Scientist: A phenylalanine lies toward one end of this site, beside a helical face rich in alanine, valine and leucine. It belongs to our target, a bacterial four helix bundle protein.

Target sequence: MELVVAVYQATSKFPQNEQYGLTSQLRRAAVSVPANIAEGAARNGSKEFLHFLGIASGSLSELDTLIDLSRQLGYLENTEELNGKIDDVGGLVMGLASSIRRKL

Starting minibinder sequence: SESAKERAKRRAKKVVEMAEKLGLKYEVIDNEENGVLIVRVKLEEGLYLYFIFVYVDENGNETLTPQVFLVPEDDSQ

The two are predicted to dock like this:
């Protein structure tokens, strides 16, 4: 709830001309994180789970990059809360991936 | 005492009971091998809550890291 909601709230004040640009890209990346964790967990096999965790990790990297860009463009002033949420979820994804790799 | 896995299951059971009382569709994804338990609840068309309980850490030790996401459909891939 916190990461996706935070991204939607932060982007709600972006200029209208970003509706199909940064706003859309940030929201899509945020939603992709939990969706891919769940998809991987539903699949049979740990290698398949790692694949979907890789996709989730890529979406977190995209969020990190686009949030920094949004700050540099002046659309966001304080990104510490968003960065913290990205780091927390990133730690969960990386820790889960490490645990799975150790078992393989 | 109660393991992280047992705590995750108890929390997930409460989410399922809430979904059932509210008449909401839900899915339980139990990946016990990798220490992940997920309850995905459909709130309405195009809106989901994902309750993700990871009960192992990066070293395989017991822990419980819950995350909750509200996922709208209109911006998903």
């Amino acid at each position: 709830m916190e990461l996706v909601v935070a991204v939607y709230q932060a982007t709600s004040k972006f200029p209208q001309n970003e509706q199909y640009g940064l706003t859309s890209q940030l929201r899509r990346a945020a939603v992709s994180v939990p969706a891919n964790i769940a998809e991987g967990a539903a699949r049979n096999g740990s290698k398949e789970f790692l694949h979907f965790l890789g996709i989730a990790s890529g979406s977190l990297s995209e969020l990190d990059t686009l949030i920094d860009l949004s700050r540099q463009l002046g659309y966001l002033e304080n990104t510490e809360e968003l960065n913290g949420k990205i780091d927390d979820v990133g730690g969960l994804v990386m820790g889960l991936a490490s645990s799975i790799r150790r078992k393989l | 005492s109660e393991s992280a896995k047992e705590r995750a299951k108890r929390r997930a059971k409460k989410v399922v009971e809430m979904a059932e009382k509210l008449g909401l569709k839900y899915e339980v994804i139990d990946n016990e091998e990798n220490g992940v338990l997920i309850v995905r609840v459909k709130l309405e068309e195009g809106l989901y809550l994902y309750f993700i309980f990871v009960y192992v850490d990066e070293n395989g030790n017991e822990t419980l890291t819950p995350q909750v996401f509200l996922v709208p459909e209109d911006d998903s891939q």

How do they fit together?

Colleague: Every structure and outcome here comes from computation, with no affinity measured. The binder lays four strands across the target's helices. Its N31, N34 and V36 gather around that phenylalanine, F49. Its middle strands cover the target's P34, I37 and A38, and its fourth strand runs toward the target's V5 and Y8. Each step is compared with the incumbent, the best design so far.

Scientist: True or false: the binder with I29T and I52F is predicted to bind less tightly than the starting design.

Colleague: True, so neither is kept. In the starting design, I29 on the first strand rests against the target's A38, A41 and A42, and I52 on the third meets I37. The variant has no reliable pose. Threonine's polarity or phenylalanine's bulk could disturb this greasy patch, but the pair can't be separated.

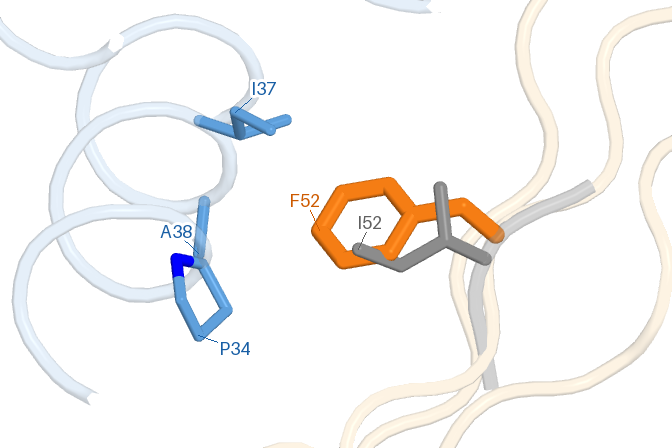
Binder mutation I52F near the target's P34, I37 and A38, with the old side chain gray, the new one orange and target residues blue. The close-ups each come from a single predicted structure, whose polar contacts are dashed; the text follows the consensus of the predictions, so the two can differ.

Scientist: Should I prioritize I52M alone when choosing binders to make?

Colleague: No, predicted binding falls sharply. Again the model can't place the binder with confidence. Methionine is hydrophobic too, so I infer that the target's I37 suits the compact, branched shape of isoleucine, which also favors a strand.

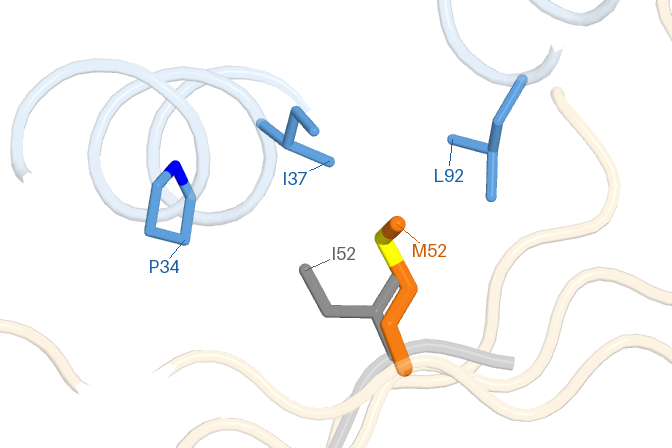
I52M laid onto the earlier design's pose, near the target's P34, I37 and L92.

Scientist: What happens to affinity with V68T?

Colleague: Predicted affinity rises greatly, and this becomes the incumbent. Position 68, on the fourth strand, only grazes the target's E2 as either residue, so contacts don't explain the gain. Threonine keeps valine's branched shape while adding a hydroxyl, which may suit a partly exposed position.

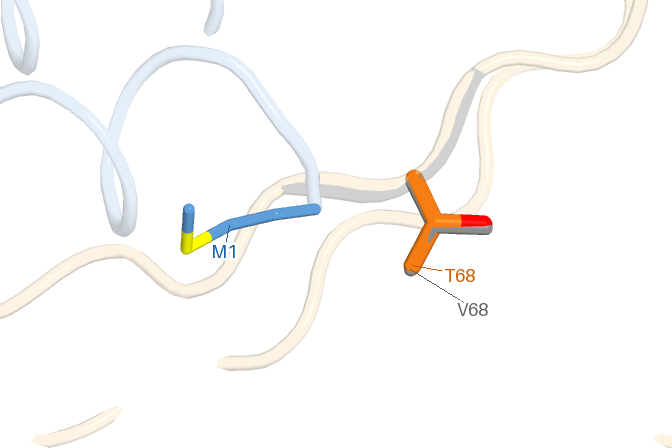
V68T beside the target's M1.

Scientist: True or false: adding E33G and N59L weakens predicted binding.

Colleague: True, by a wide margin. Both sit in binder loops. In the incumbent, E33 hydrogen bonds to the target's S46 and makes a backbone hydrogen bond with K103, while N59 makes one with R102. No trustworthy pose emerges for the variant. Glycine could loosen one loop and leucine could reshape the other.

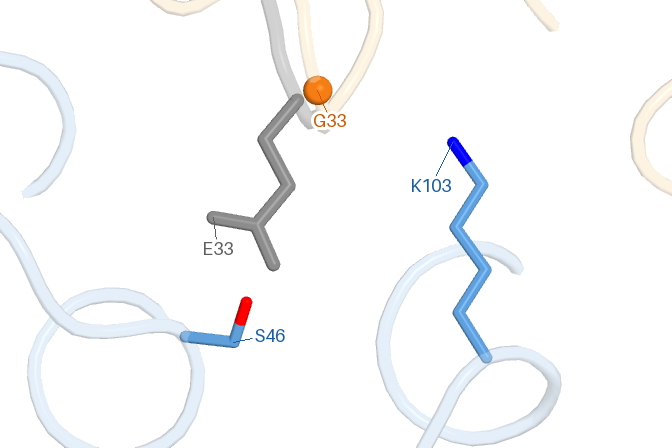
E33G with the target's S46 and K103.

Scientist: Should I prioritize E33K with L70F?

Colleague: No, expected binding is much weaker, and the variant's placement is uncertain. The incumbent's L70, on the fourth strand, touches the target's V5 and has a backbone hydrogen bond with E2. Phenylalanine adds bulk there, while lysine at 33 reverses a charge near the target's K103. Either might be responsible.

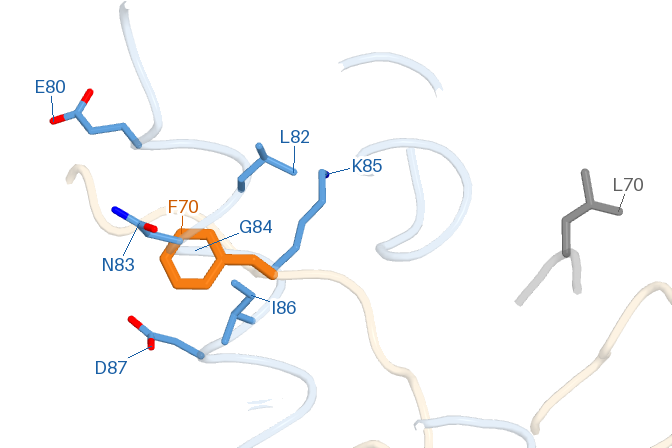
L70F laid onto the earlier design's pose, with target residues including E80, N83 and D87.

Scientist: What happens with I38S, E58A and L70F together?

Colleague: Predicted affinity drops steeply, with no dependable pose to inspect. The binder's I38, on the second strand, normally covers the target's I37 and A38, which a small polar serine would probably do poorly. Loop residue E58 lies against G95 and makes a backbone hydrogen bond with R102. With L70 also replaced, no single cause stands out.

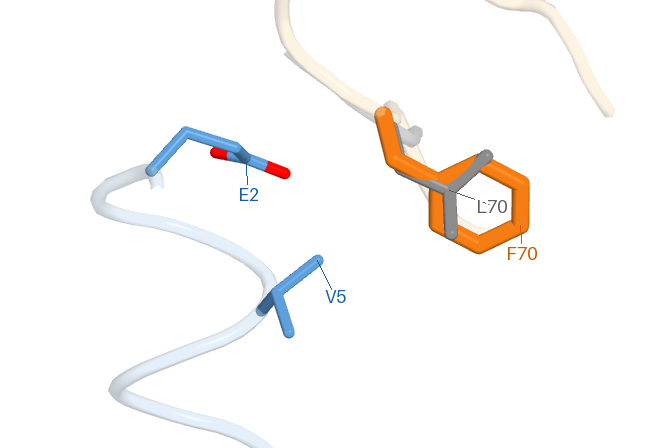
L70F laid onto the earlier design's pose, beside the target's E2 and V5.

Scientist: True or false: R11K with P66S is predicted to bind less tightly than the incumbent.

Colleague: False, it is predicted to bind more tightly, and both mutations carry forward. Position 11 is in the binder's helix and 66 is in its fourth strand. Neither has a lasting target contact before or after. Replacing proline restores a backbone NH and might regularize the strand, but that is inference, and R11K may contribute.

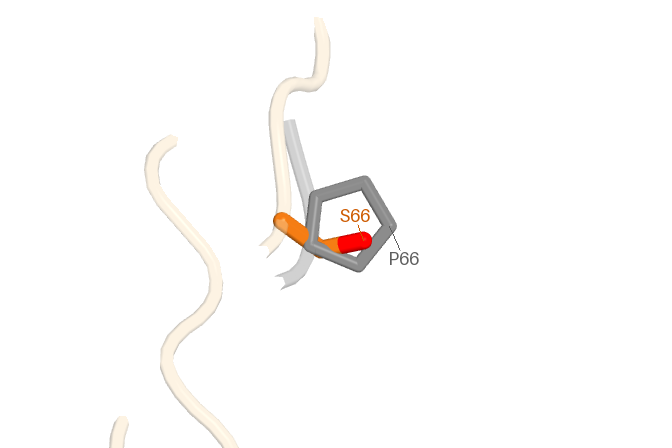
P66S, with no target residue close enough to be drawn.

Scientist: Should I prioritize L24Y with I38V?

Colleague: There's no particular reason to: predicted binding is about level, so the incumbent stays. Loop position 24 remains off the interface. The shorter valine keeps the target's A38 but loses I37, and the binder's E33 loses its bond to S46. Meanwhile, the binder's Y50 gains A35 and its I52 gains P34. Those shifts may offset each other.

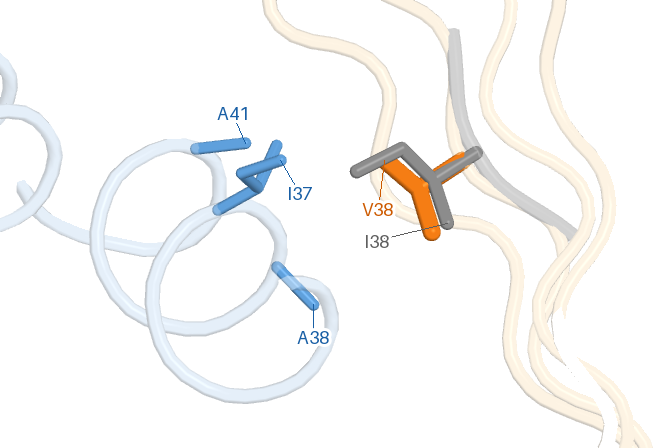
I38V with the target's I37, A38 and A41.

Scientist: What happens to affinity with I38F and L70I?

Colleague: It falls a long way in the prediction. Phenylalanine at 38 touches the target's A38 but loses I37. Isoleucine at 70 keeps the backbone bond to E2 and the V5 contact, and adds packing against E2. Valine at 38 also loses I37 without an overall penalty, so I suspect the ring's bulk or the new branching at 70.

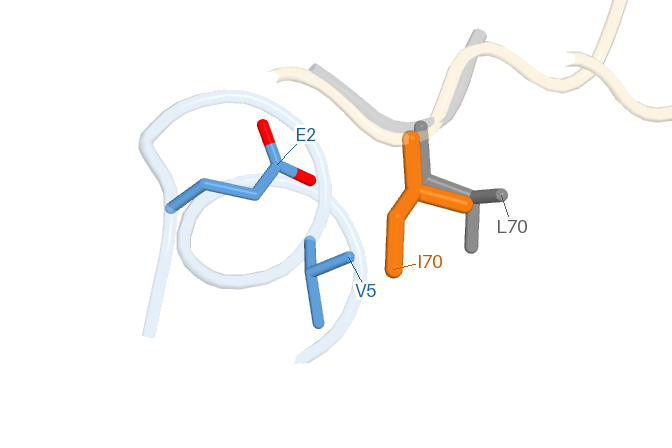
L70I with the target's E2 and V5.

Scientist: True or false: N34Q, Y50F and D75T together lower predicted affinity.

Colleague: True, and they are dropped. Glutamine in the loop at 34 still hydrogen bonds to the target's S46 and touches F49 and I100. Phenylalanine at 50, on the third strand, still covers P34 and A38, and threonine in the tail at 75 newly brushes V31. However, the binder's N31 loses F49 and its E33 loses S46. The longer glutamine may displace its neighbors, though it isn't tested alone.

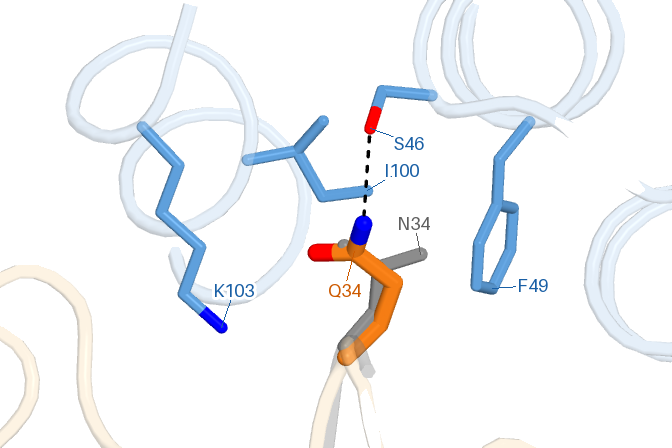
N34Q among the target's S46, F49, I100 and K103.

Scientist: Should I prioritize I29M, V36I and Q67R?

Colleague: No, modelled binding is far weaker. Methionine at 29 loses the target's A41. Isoleucine at 36, on the second strand, keeps F49 but trades L96 for A41. Arginine at 67, on the fourth, gives up V89 and L92 for a salt bridge with D88. The binder's N31 also loses F49, and its Y50 loses P34. An exposed salt bridge competes with water, so it may not repay that lost packing.

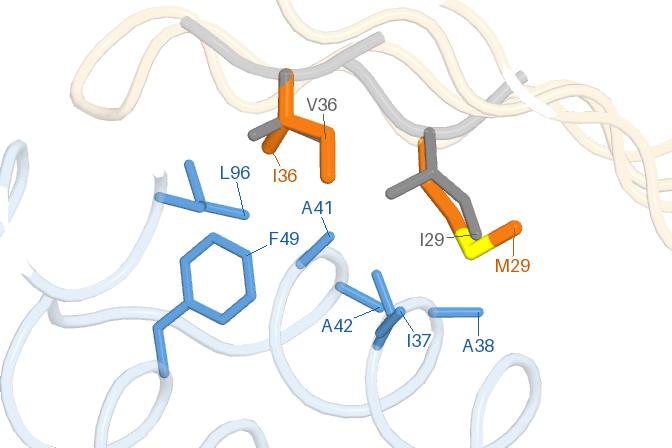
V36I and I29M near the target's A38, A41, A42, F49 and L96.

Scientist: What does V71L do to affinity?

Colleague: Predicted affinity falls heavily. Valine at this fourth-strand position sits against the target's V31 and P34. Leucine keeps both and adds A35, and the binder's P72 reaches V31, but its Y50 comes off P34. I infer that the larger side chain disturbs the fit around that proline, despite touching more of the target.

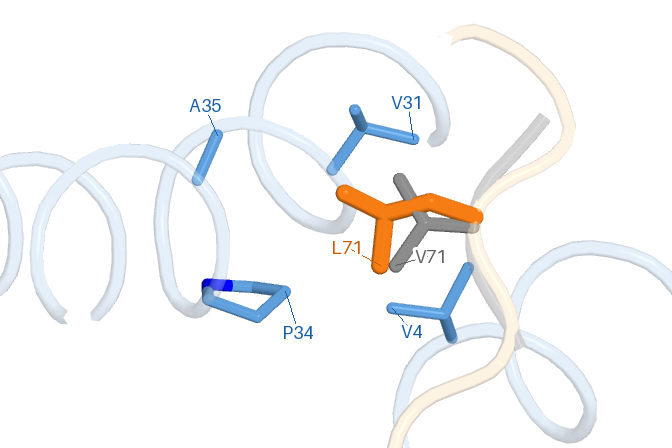
V71L with the target's V4, V31, P34 and A35.

Scientist: True or false: L37I, E58P and T68V give weaker predicted binding than the incumbent.

Colleague: True, far weaker. The binder's position 37, on the second strand, makes no steady target contact either way. Proline at 58 keeps the target's G95 and adds a backbone bond with R102, while 68 still just skims E2. Elsewhere, the binder's N31 loses packing on A41 and its V36 loses L96. Undoing V68T is a plausible cause, given its earlier benefit, but the other mutations could share the blame.

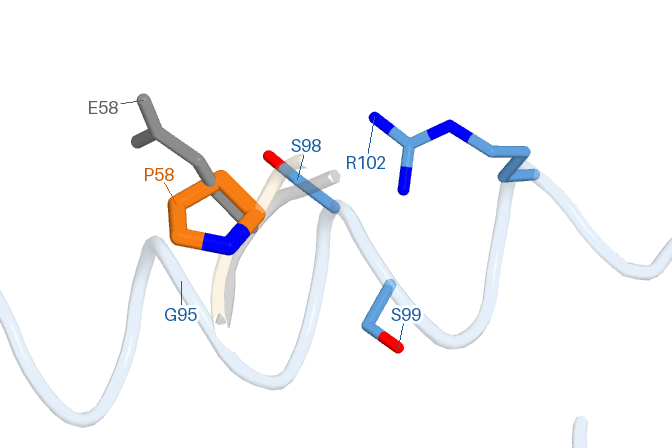
E58P near the target's G95, S98, S99 and R102.

Scientist: Should I prioritize L22K, L24Y and D75S?

Colleague: Yes, predicted binding rises, and all three join the incumbent. Position 22 is in the binder's helix, 24 in the following loop and 75 in the tail. None holds a steady target contact before or after, so the contacts offer no explanation. The effect may come through the binder's fold or surface charge. L24Y also appears in the earlier tie and can't be credited alone.

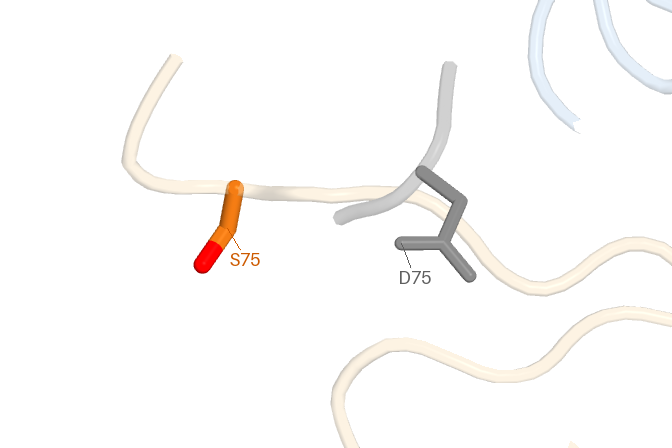
D75S with the old binder laid onto the new pose and no target residue close enough to be drawn.

Scientist: What happens to affinity with N34M and I52M?

Colleague: Computed affinity is much lower. The incumbent's N34 hydrogen bonds to the target's S46 and K103. Methionine still touches F49 and I100, but can't supply the amide's bonds. The binder's N31 loses packing on A41 and F49, and its E33 loses S46. Methionine at 52 keeps I37 and adds P34, yet I52M already fares badly alone, so the cost of N34M is unclear.

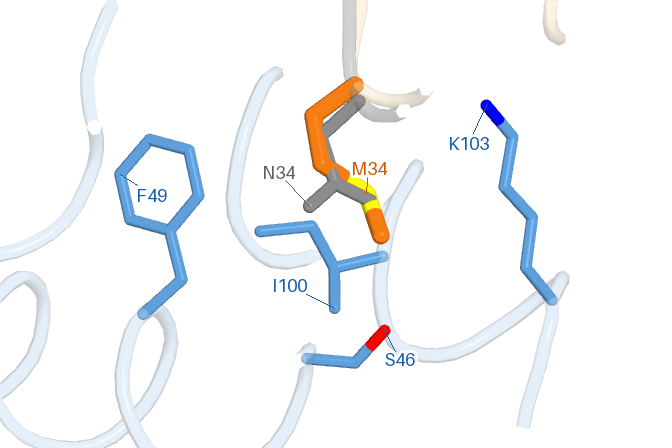
N34M with the target's S46, F49, I100 and K103.

Scientist: True or false: E33N, L70N and V71Y are predicted to loosen binding.

Colleague: True, so the incumbent stands. Asparagine at 33 keeps the backbone bond with the target's K103 but loses S46. Asparagine at 70 loses the backbone bond with E2 and only brushes E2, V4 and V5. Tyrosine at 71 keeps V31 and leaves P34 for V4 and Y8. Other contacts shift too, including the binder's Q67 leaving V89. The new aromatic packing apparently doesn't cover the losses.

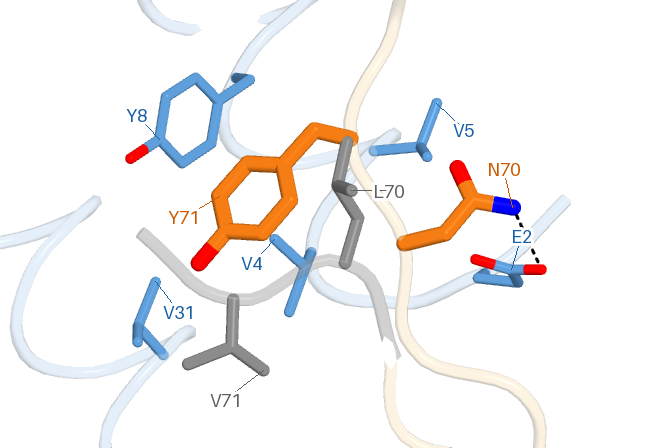
V71Y and L70N near the target's E2, V4, V5, Y8 and V31, with the old binder laid onto the new pose.

Scientist: Should I prioritize N31S?

Colleague: No, expected binding falls. On the first strand, N31 hydrogen bonds to the backbone of the target's A41 and lies against both A41 and F49. Serine retains only the packing on A41, and the binder's N34 loses its bond to K103. Serine is probably too short to bridge the backbone and the ring.

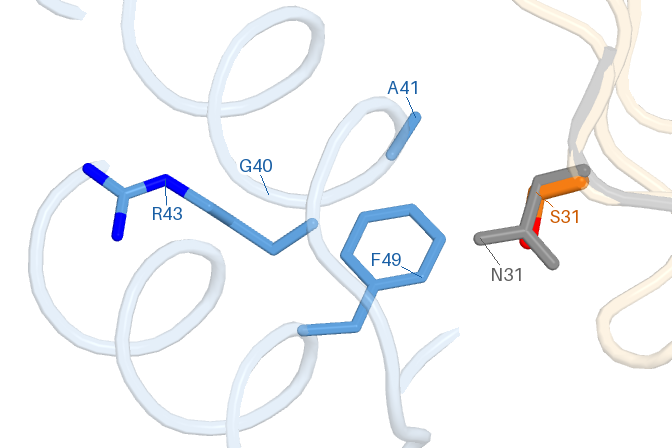
N31S near the target's G40, A41, R43 and F49.

Scientist: What happens to affinity with Y50D and L70F?

Colleague: Predicted affinity declines sharply. Y50 covers the target's P34 and A38, whereas aspartate hardly reaches them and brings a charge to a nonpolar surface. Phenylalanine at 70 keeps the E2 backbone bond and the V5 contact, and adds packing on E2. Losing the ring at 50 seems the clearer cause, but every variant carrying L70F also fares badly.

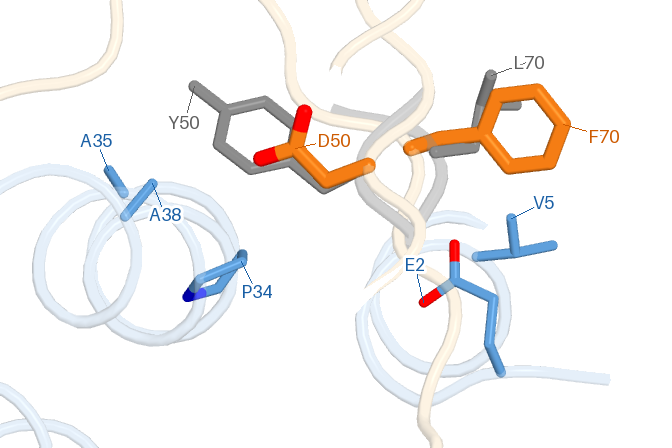
L70F and Y50D with the target's E2, V5, P34, A35 and A38.

Scientist: Which design comes out best overall?

Colleague: The one carrying R11K, L22K, L24Y, P66S, V68T and D75S. It has a confidently modelled interface and is predicted to bind far better than the start.

Final sequence: SESAKERAKRKAKKVVEMAEKKGYKYEVIDNEENGVLIVRVKLEEGLYLYFIFVYVDENGNETLTSQTFLVPEDSSQ

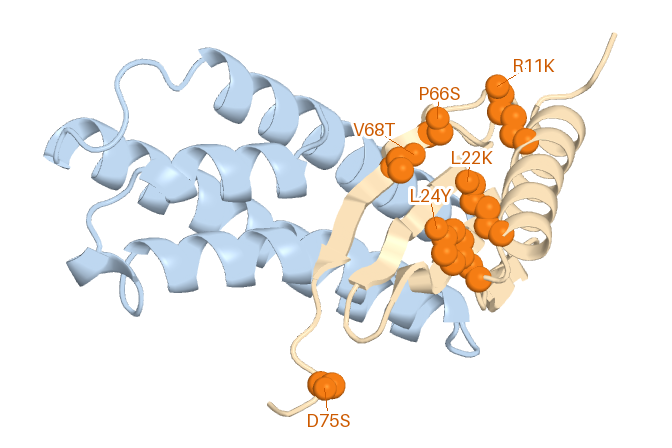
The whole final complex, with the target pale blue, the binder pale orange and side chains that differ from the start as orange spheres.

Scientist: So what does this target want from a binder?

Colleague: The predictions favor closely fitted hydrophobic side chains with polar anchors at the edge. The binder's I29, V36, I38 and I52 cover the target's alanine-rich helix, F49 and L96, while V54, Q67 and F69 cover the stretch from V89 to L96. Around the target's P34, the favored arrangement is an aromatic ring at binder position 50 and a small valine at 71, with L70 and P72 continuing toward V5 and Y8.

Near the target's F49, the predictions favor N31 for reaching the A41 backbone, and E33 and N34 for bonding to S46 and K103. The clearest substitutions to avoid are I52M, V71L and N31S, each unfavorable alone. Charge at 50 or 67 and bulk at 38 or 70 are suspect, though seen only in combinations. The predicted gains come from threonine at 68 and from grouped mutations away from the contacts, all leaving the central side chains as they are.